# Substitutions in a nanobody against a RelE/ParE toxin

The starting design is a nanobody modelled against a type II toxin-antitoxin system RelE/ParE family toxin from a Microbacteriaceae bacterium.

Target: MLDSPEWTLEWSLKADRQIRKLDKSVVQRVLRKLEWLKQNPNPRELLTELKDNWAGCYRLRIQEYRVILEILEGTHTLLVLEVGHRKDIYSDQ

Starting design: EVQLVESGGGLVQAGGSLRLSCVASGITVENRRLAWYRQPPGNERDWVATIAVSGIGYADSVKGRFTVSRDNAKNTLYLQMNSLEPEDTATYYCWDYISSIWGQGTLVTVSS

In silico complex, binder last:
Amino acid sequence: MLDSPEWTLEWSLKADRQIRKLDKSVVQRVLRKLEWLKQNPNPRELLTELKDNWAGCYRLRIQEYRVILEILEGTHTLLVLEVGHRKDIYSDQ
Amino acid sequence: EVQLVESGGGLVQAGGSLRLSCVASGITVENRRLAWYRQPPGNERDWVATIAVSGIGYADSVKGRFTVSRDNAKNTLYLQMNSLEPEDTATYYCWDYISSIWGQGTLVTVSS
């Protein structure tokens, strides 16, 4: 058993609102993928780094859906900033 | 309640400089992911700059001219704007990524 603590997951108000609007099956897939990510000691290796207004943030892909998150090393936290269909998320990039 | 209040906008000639301020309440700016956006007259809101622990980013159109910073003691986010051009004319907003709160904006007009 690894001694590394898993990451803490926190949500912005926007991301919380976004996930509440998704279909239940999508929510389950997103949460399962996030749970898997939390258990990895170095989650950025599983993610794509973003640019521009998301500089320093990362993208997690779940089929046609995306999660944008920030990795806060000091508090061992994955902060979910947005979650939604790739069409909606990429409109800001 | 989170509030963001921008100030420091005004009329400036091309080539000039201006510093915008965004005073925060209900949050602390230290270690917070915050951004400046701008809305040119008759156009959509465009991203300008972001400051976070994870990094600082600038739109290509402002790189080298604008600098985002914060003063934790004053709980204030700044945007230092140099070498201003008429195309920088816009209402400038600060934005908190966590709460999704916008400020009310401050107007910057750059005359040729």

Numbering runs sequentially along each chain. Every structure and change in binding here comes from computation, not measurement.

The nanobody sits across a target loop, Asp52 to Cys57, and nearby strands and helix. In CDR1, Arg33 hydrogen-bonds to the backbone of target Asn53 and Ala55, rests against Cys57 and forms a salt bridge with Glu70. Framework Trp47 lies against target Asp52 and Asn53, while CDR2's Ser54 hydrogen-bonds to target Gly56 and Glu70. In CDR3, Tyr97 meets target Asn53 and Trp54, and Ile98 meets target Leu13 and Leu79. This design is the first running best.

## Y97I

Q: Binder Tyr97 hydrogen-bonds to the backbone of target Asn53 and leans on Trp54. What happens with isoleucine?

A: Predicted affinity decreases, and the variant has no reliable placement. Isoleucine is hydrophobic, but probably cannot replace a flat ring with a polar edge.

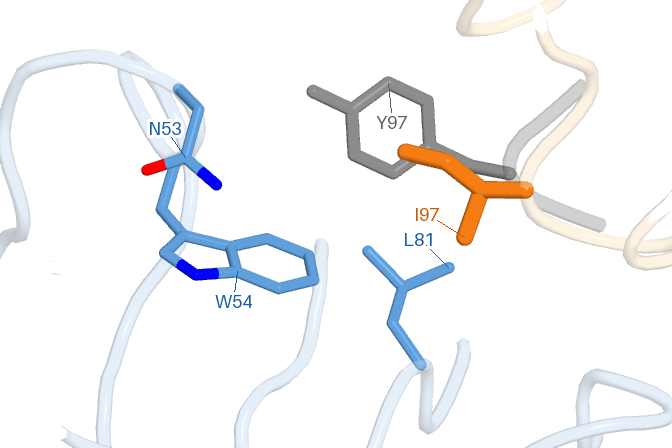
Y97I overlaid on the earlier pose near target Asn53, Trp54 and Leu81, with the old side chain gray, the new orange and target residues blue. The close-ups each come from a single predicted structure, whose polar contacts are dashed; the text goes by what most predictions agree on, which may be fewer bonds.

## S99G/S100W

Q: Binder Ser99 grazes target Leu13, and Ser100 grazes Lys14 and Arg17. How do glycine and tryptophan fare?

A: The variant is predicted to bind more weakly, with an uncertain pose. Glycine may loosen CDR3, or tryptophan may crowd the helix; the effects cannot be separated.

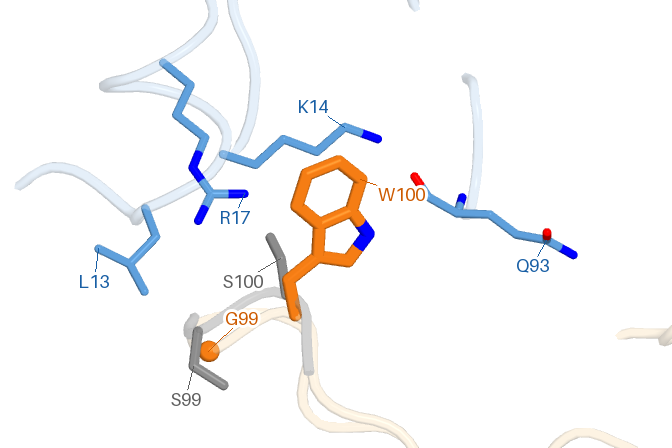
S99G/S100W with target Leu13, Lys14 and Arg17.

## R33Q

Q: Binder Arg33 links the target loop's backbone to Glu70. What does glutamine do there?

A: Computed binding goes down. No dependable pose emerges, plausibly because glutamine, though able to donate hydrogen bonds, is shorter and uncharged.

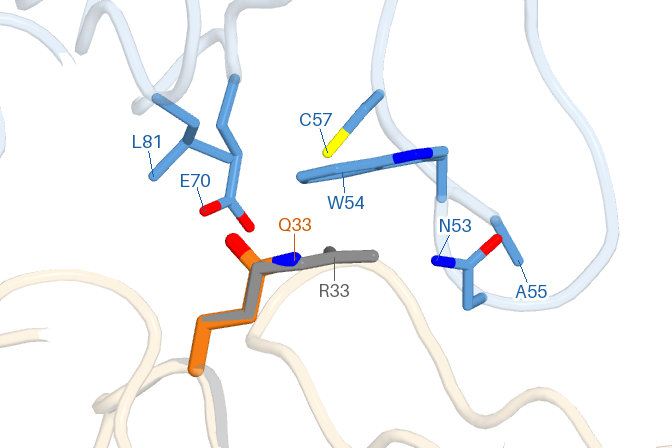
R33Q overlaid on the earlier pose near target Asn53, Ala55 and Glu70.

## G55A/I98V

Q: Binder Gly55 has no consistent contact, while Ile98 touches target Leu79 and shares a backbone hydrogen bond with Leu13. What if the first gains a methyl group and the second loses one?

A: Predicted binding is stronger, and this becomes the running best. Binder Ala55 meets the target's own Ala55, and Val98 keeps the Leu13 bond without the Leu79 contact. Binder Arg33 now lies against Glu70, while binder Ser54 loses its hydrogen bonds to Gly56 and Glu70. The interface may settle more comfortably, but neither substitution can be credited alone.

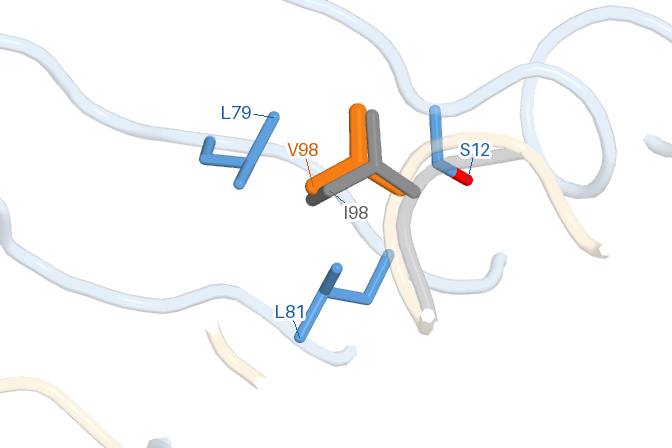
I98V with target Ser12, Leu79 and Leu81.

## R33K/S99D

Q: Binder Arg33 retains its hydrogen bonds and salt bridge, lying against target Trp54, Cys57 and Glu70; Ser99 skims Leu13. What follows from lysine and aspartate?

A: The variant scores below the running best. Lys33 keeps the packing and the bond to target Ala55, but loses the Asn53 bond and the salt bridge. Asp99 rests against Leu13, binder Thr50 bonds to target Asn53, and binder Val53 engages Glu70 and Leu72. Lysine probably cannot span the partners that arginine's broad tip reaches, though Asp99 may share responsibility.

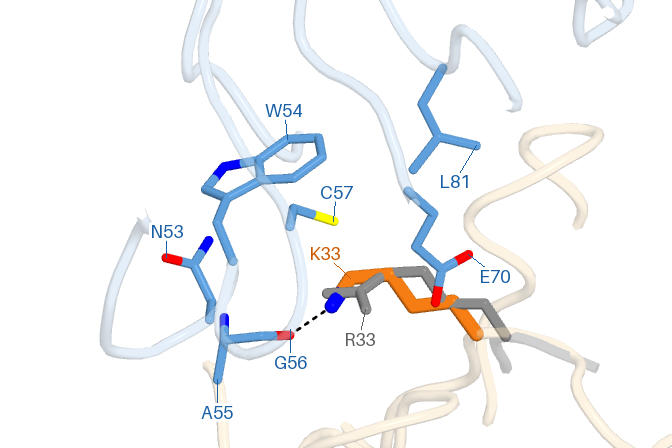
R33K with target Asn53, Trp54, Ala55 and Glu70.

## R33L

Q: Binder Arg33 combines polar bonds with packing against target Trp54 and Cys57. How does leucine compare?

A: Predicted affinity decreases sharply, and the pose becomes unreliable. Leucine offers hydrophobic surface but presumably leaves Glu70 and the loop backbone without a partner.

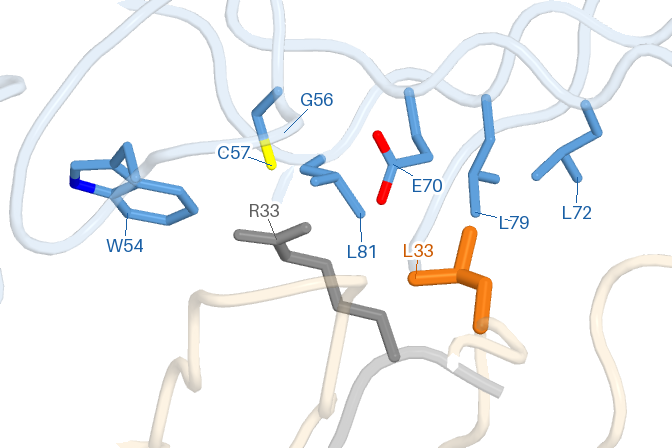
R33L with target Trp54, Cys57 and Glu70.

## S99I

Q: Binder Ser99 only brushes target Leu13. What does hydrophobic isoleucine change?

A: Computed binding stays about level, and the running best keeps serine. Ile99 also just brushes Leu13, suggesting that little of its extra surface is buried.

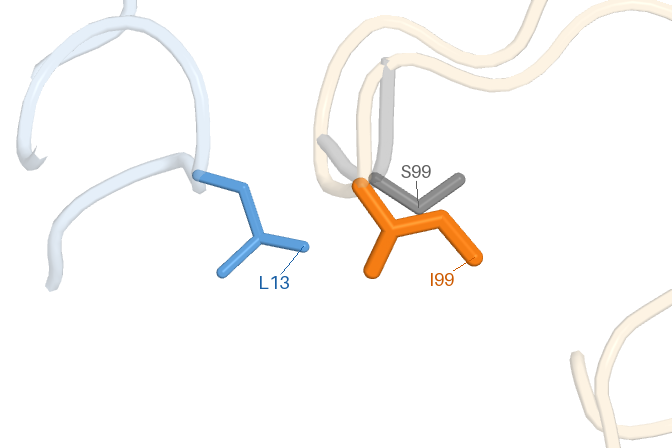
S99I with target Leu13.

## Y97H

Q: Binder Tyr97 sits against target Trp54 and bonds to the Asn53 backbone. What about histidine?

A: Predicted affinity is essentially unchanged, so tyrosine stays. His97 keeps the Trp54 contact, touches Leu81 and trades the Asn53 hydrogen bond for one to Glu82. Given the isoleucine result, an aromatic ring with a polar group seems to suit this spot.

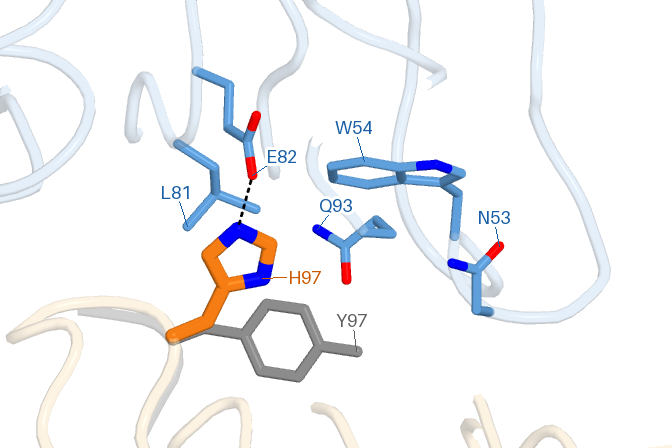
Y97H with target Asn53, Trp54, Leu81 and Glu82.

## Y97D/V98T

Q: Binder Tyr97 contacts target Asn53 and Trp54, and Val98 pairs its backbone with Leu13. What do aspartate and threonine bring?

A: Predicted binding is much weaker, with no trustworthy pose. Losing the ring is a plausible cause, but threonine also puts a hydroxyl near a leucine-rich surface, and either could matter.

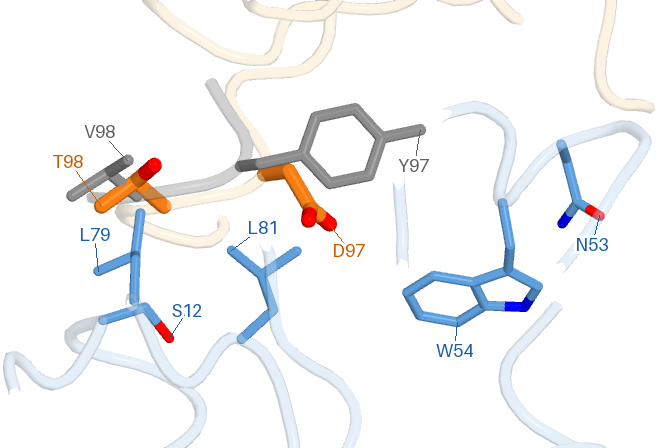
Y97D/V98T with target Ser12, Trp54, Leu79 and Leu81.

## R33W

Q: Binder Arg33 reaches between the target loop and Glu70. How does tryptophan do in that space?

A: Computed binding goes down steeply, and the variant cannot be placed with confidence. The rigid indole likely fits poorly, and it has no charge to offer Glu70.

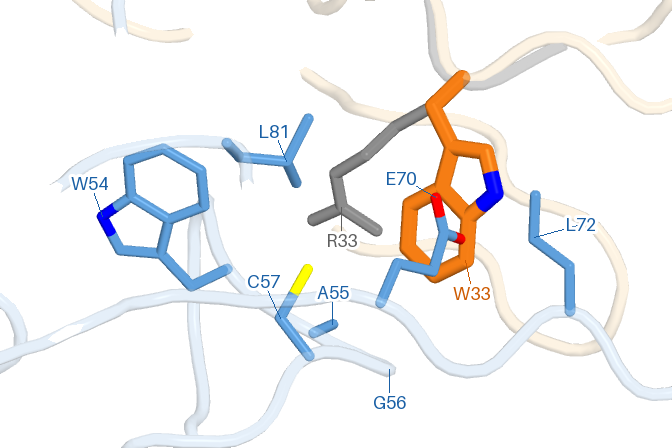
R33W overlaid on the earlier pose near target Trp54, Cys57 and Glu70.

## G57L

Q: Binder Gly57 makes glancing contact with target Asp52 and Ala55. What comes of adding a leucine side chain?

A: The variant scores far below the running best, and its pose is uncertain. There may be no room beside the target loop, or CDR2 may need glycine's backbone freedom.

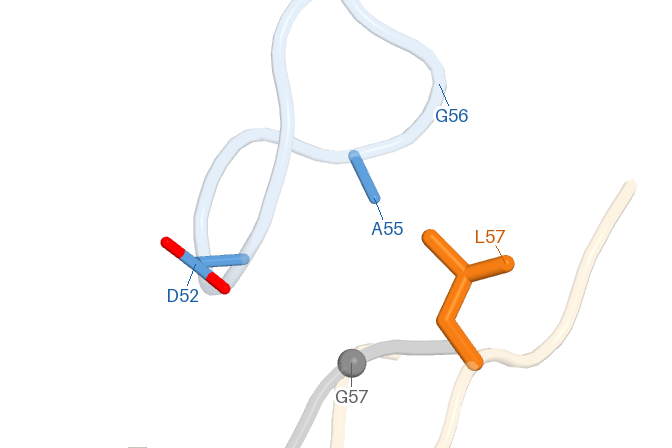
G57L with target Asp52, Ala55 and Gly56.

## R33H/S99I

Q: Binder Arg33 bonds to the target loop and Glu70, while Ser99 grazes Leu13. What do histidine and isoleucine do together?

A: Predicted affinity decreases greatly, and no reliable pose results. S99I alone made little difference to this same design, which points to His33, shorter than arginine and mostly uncharged.

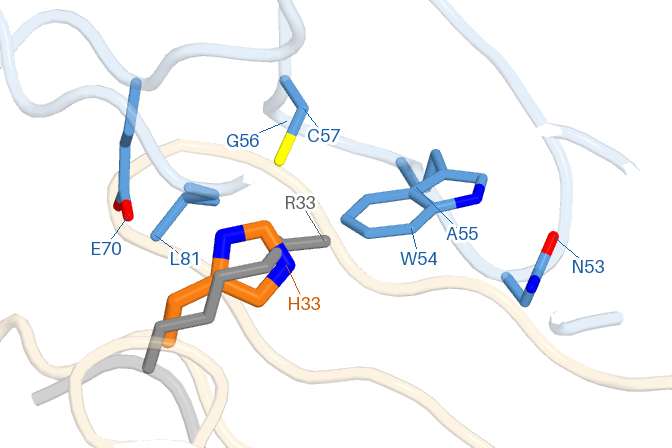
R33H with target Asn53, Ala55 and Glu70.

## V53A

Q: Binder Val53 lightly touches target Glu70 and Leu72. What happens when it shrinks to alanine?

A: The variant is predicted to bind more tightly and becomes the running best. Ala53 makes the same light contacts, and binder Ala55 eases away from target Ala55. The contacts do not explain the gain; perhaps less bulk lets CDR2 sit more easily.

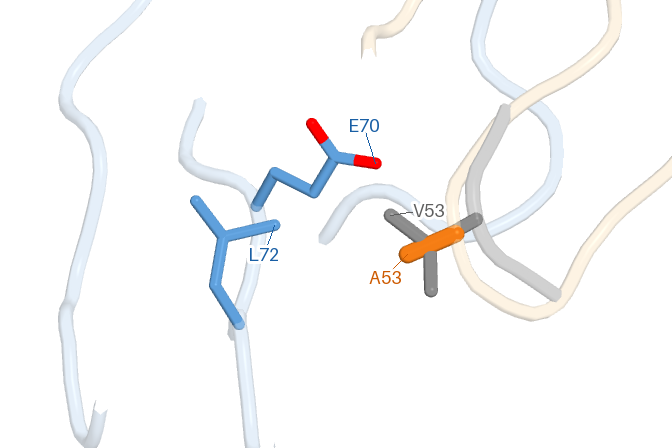
V53A with target Glu70 and Leu72.

## R33F

Q: Binder Arg33 lies against target Trp54 while pairing with Glu70. How does phenylalanine fare?

A: Predicted binding is far weaker, and the placement is doubtful. A ring might pack near Trp54, but this one supplies neither hydrogen bonds nor charge, which likely matter more.

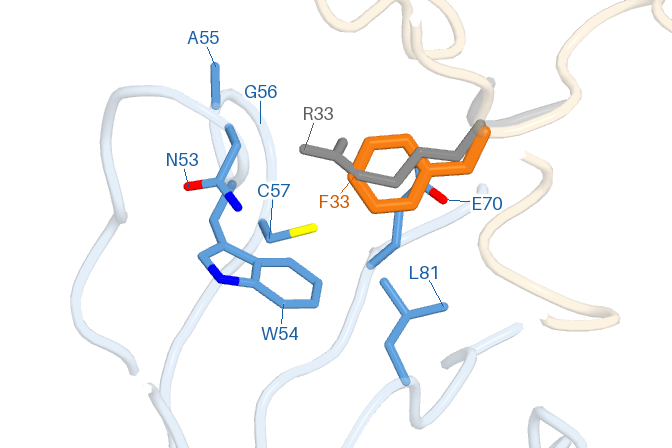
R33F overlaid on the earlier pose near target Trp54, Cys57 and Glu70.

## N31D/S100F

Q: Binder Asn31 has no lasting target contact, and Ser100 skims target Lys14. What follows from aspartate and phenylalanine?

A: Computed binding goes down by a wide margin, without a dependable pose. This is another loss involving a bulky ring at position 100, but Asp31 could instead be disturbing CDR1.

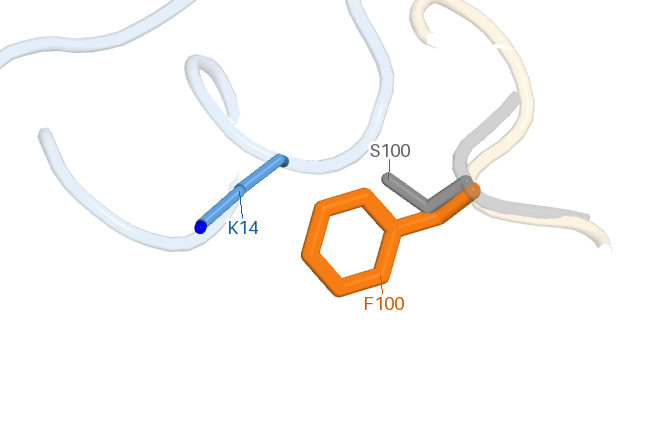
S100F with target Lys14.

## A55D

Q: Binder Ala55 now just grazes target Ala55 and Gly56. What does aspartate do here?

A: The variant is predicted to bind much more weakly. Asp55 presses against target Gly56 without gaining a hydrogen bond or salt bridge. Its charge probably pays for losing water and gets nothing back, in a region that already holds target Asp52 and Glu70.

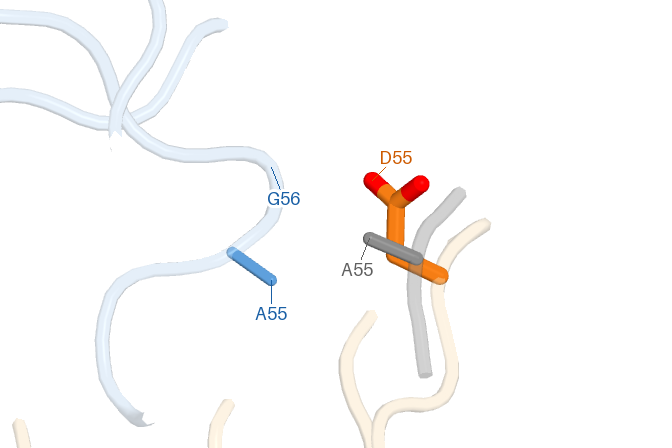
A55D with target Ala55 and Gly56.

## A53F

Q: Binder Ala53 sits at the edge of target Glu70 and Leu72. How does phenylalanine compare?

A: Predicted affinity decreases substantially, even though Phe53 makes firmer contact with Leu72. Alanine, valine and phenylalanine fare worse in order of size, suggesting that bulk here disturbs the wider fit.

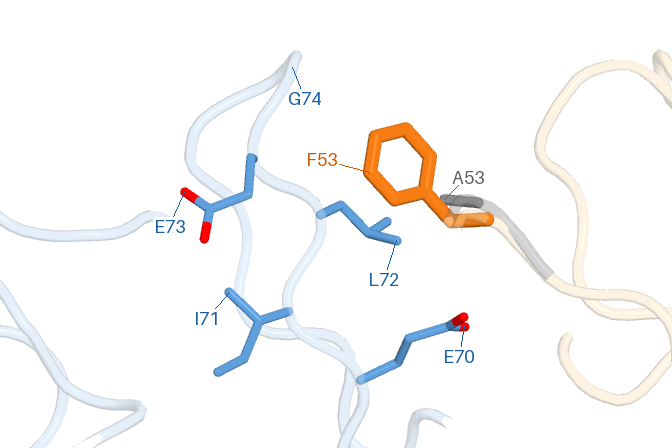
A53F with target Glu70, Ile71 and Leu72.

## S100D

Q: Binder Ser100 makes only faint contact with target Lys14. What changes with aspartate?

A: Computed binding goes up, giving a new running best. Asp100 rests against Lys14 and forms a salt bridge with target Arg17. Unlike the aspartate at binder position 55, this one finds a positive partner, which likely explains the gain.

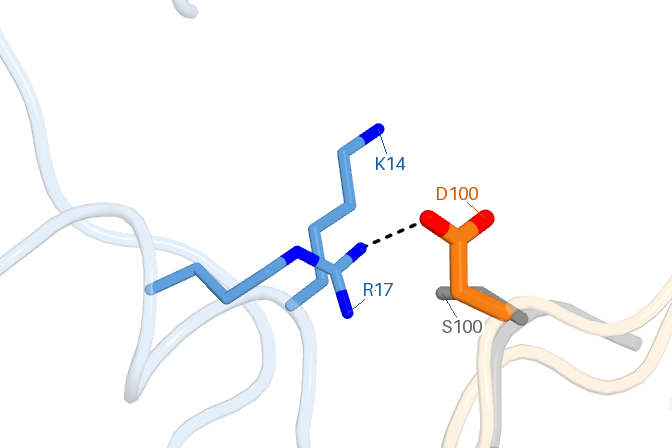
S100D with target Lys14 and Arg17.

## R33T

Q: Binder Arg33 still joins the backbone of target Asn53 and Ala55 to Glu70. What happens with threonine?

A: The variant scores far below the running best and has no credible pose. Threonine is neutral and probably much too short to bridge these partners.

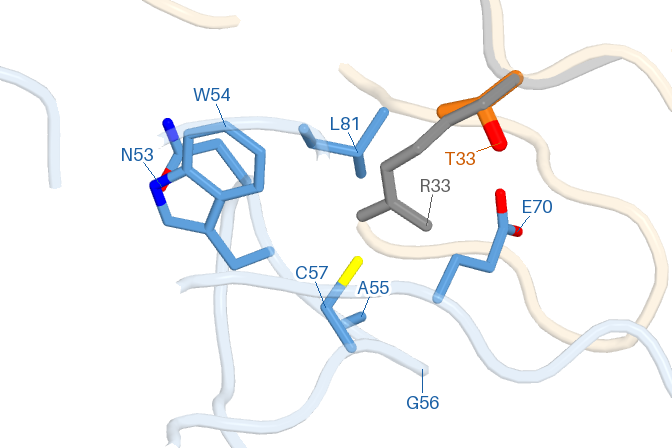
R33T overlaid on the earlier pose near target Asn53, Ala55 and Glu70.

## The resulting design

The overall best carries V53A/G55A/I98V/S100D. It is predicted to bind far more tightly than the starting design, with moderate confidence in the modelled interface.

Final design: EVQLVESGGGLVQAGGSLRLSCVASGITVENRRLAWYRQPPGNERDWVATIAASAIGYADSVKGRFTVSRDNAKNTLYLQMNSLEPEDTATYYCWDYVSDIWGQGTLVTVSS

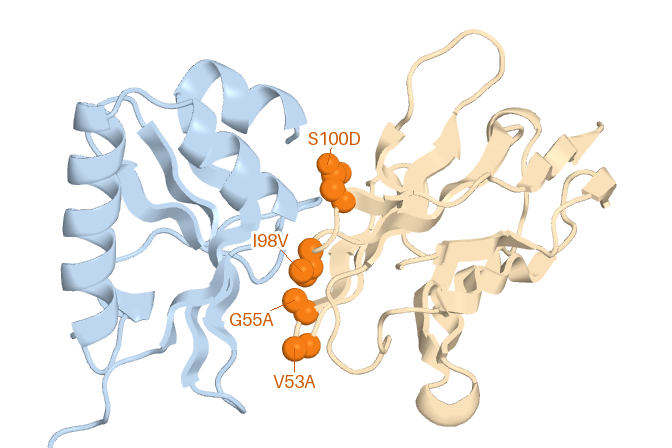
The final complex, with the target pale blue, the binder pale orange and side chains that differ from the start as orange spheres.

## What this target wants

Above all, the predictions favor arginine at binder position 33, where a long, positive side chain bonds to the target loop's backbone and pairs with Glu70. Every variant replacing it fares worse, even the one with lysine. Binder position 97 suits a polar aromatic, tyrosine or histidine, against target Trp54. Binder Trp47 also supports the loop, though it was never varied.

Along the target helix, the predictions favor aspartate at binder position 100, facing Lys14 and Arg17. Binder Val98 holds a backbone hydrogen bond to Leu13 and touches Ser12, while position 99 accepts serine or isoleucine.

In CDR2 they favor small residues: alanine at 53, glycine at 57, and alanine at 55, whose benefit was seen only together with I98V. They argue against bulk at binder positions 53 and 57, negative charge at 55, losing the ring at 97 and, less certainly, large aromatics at 100.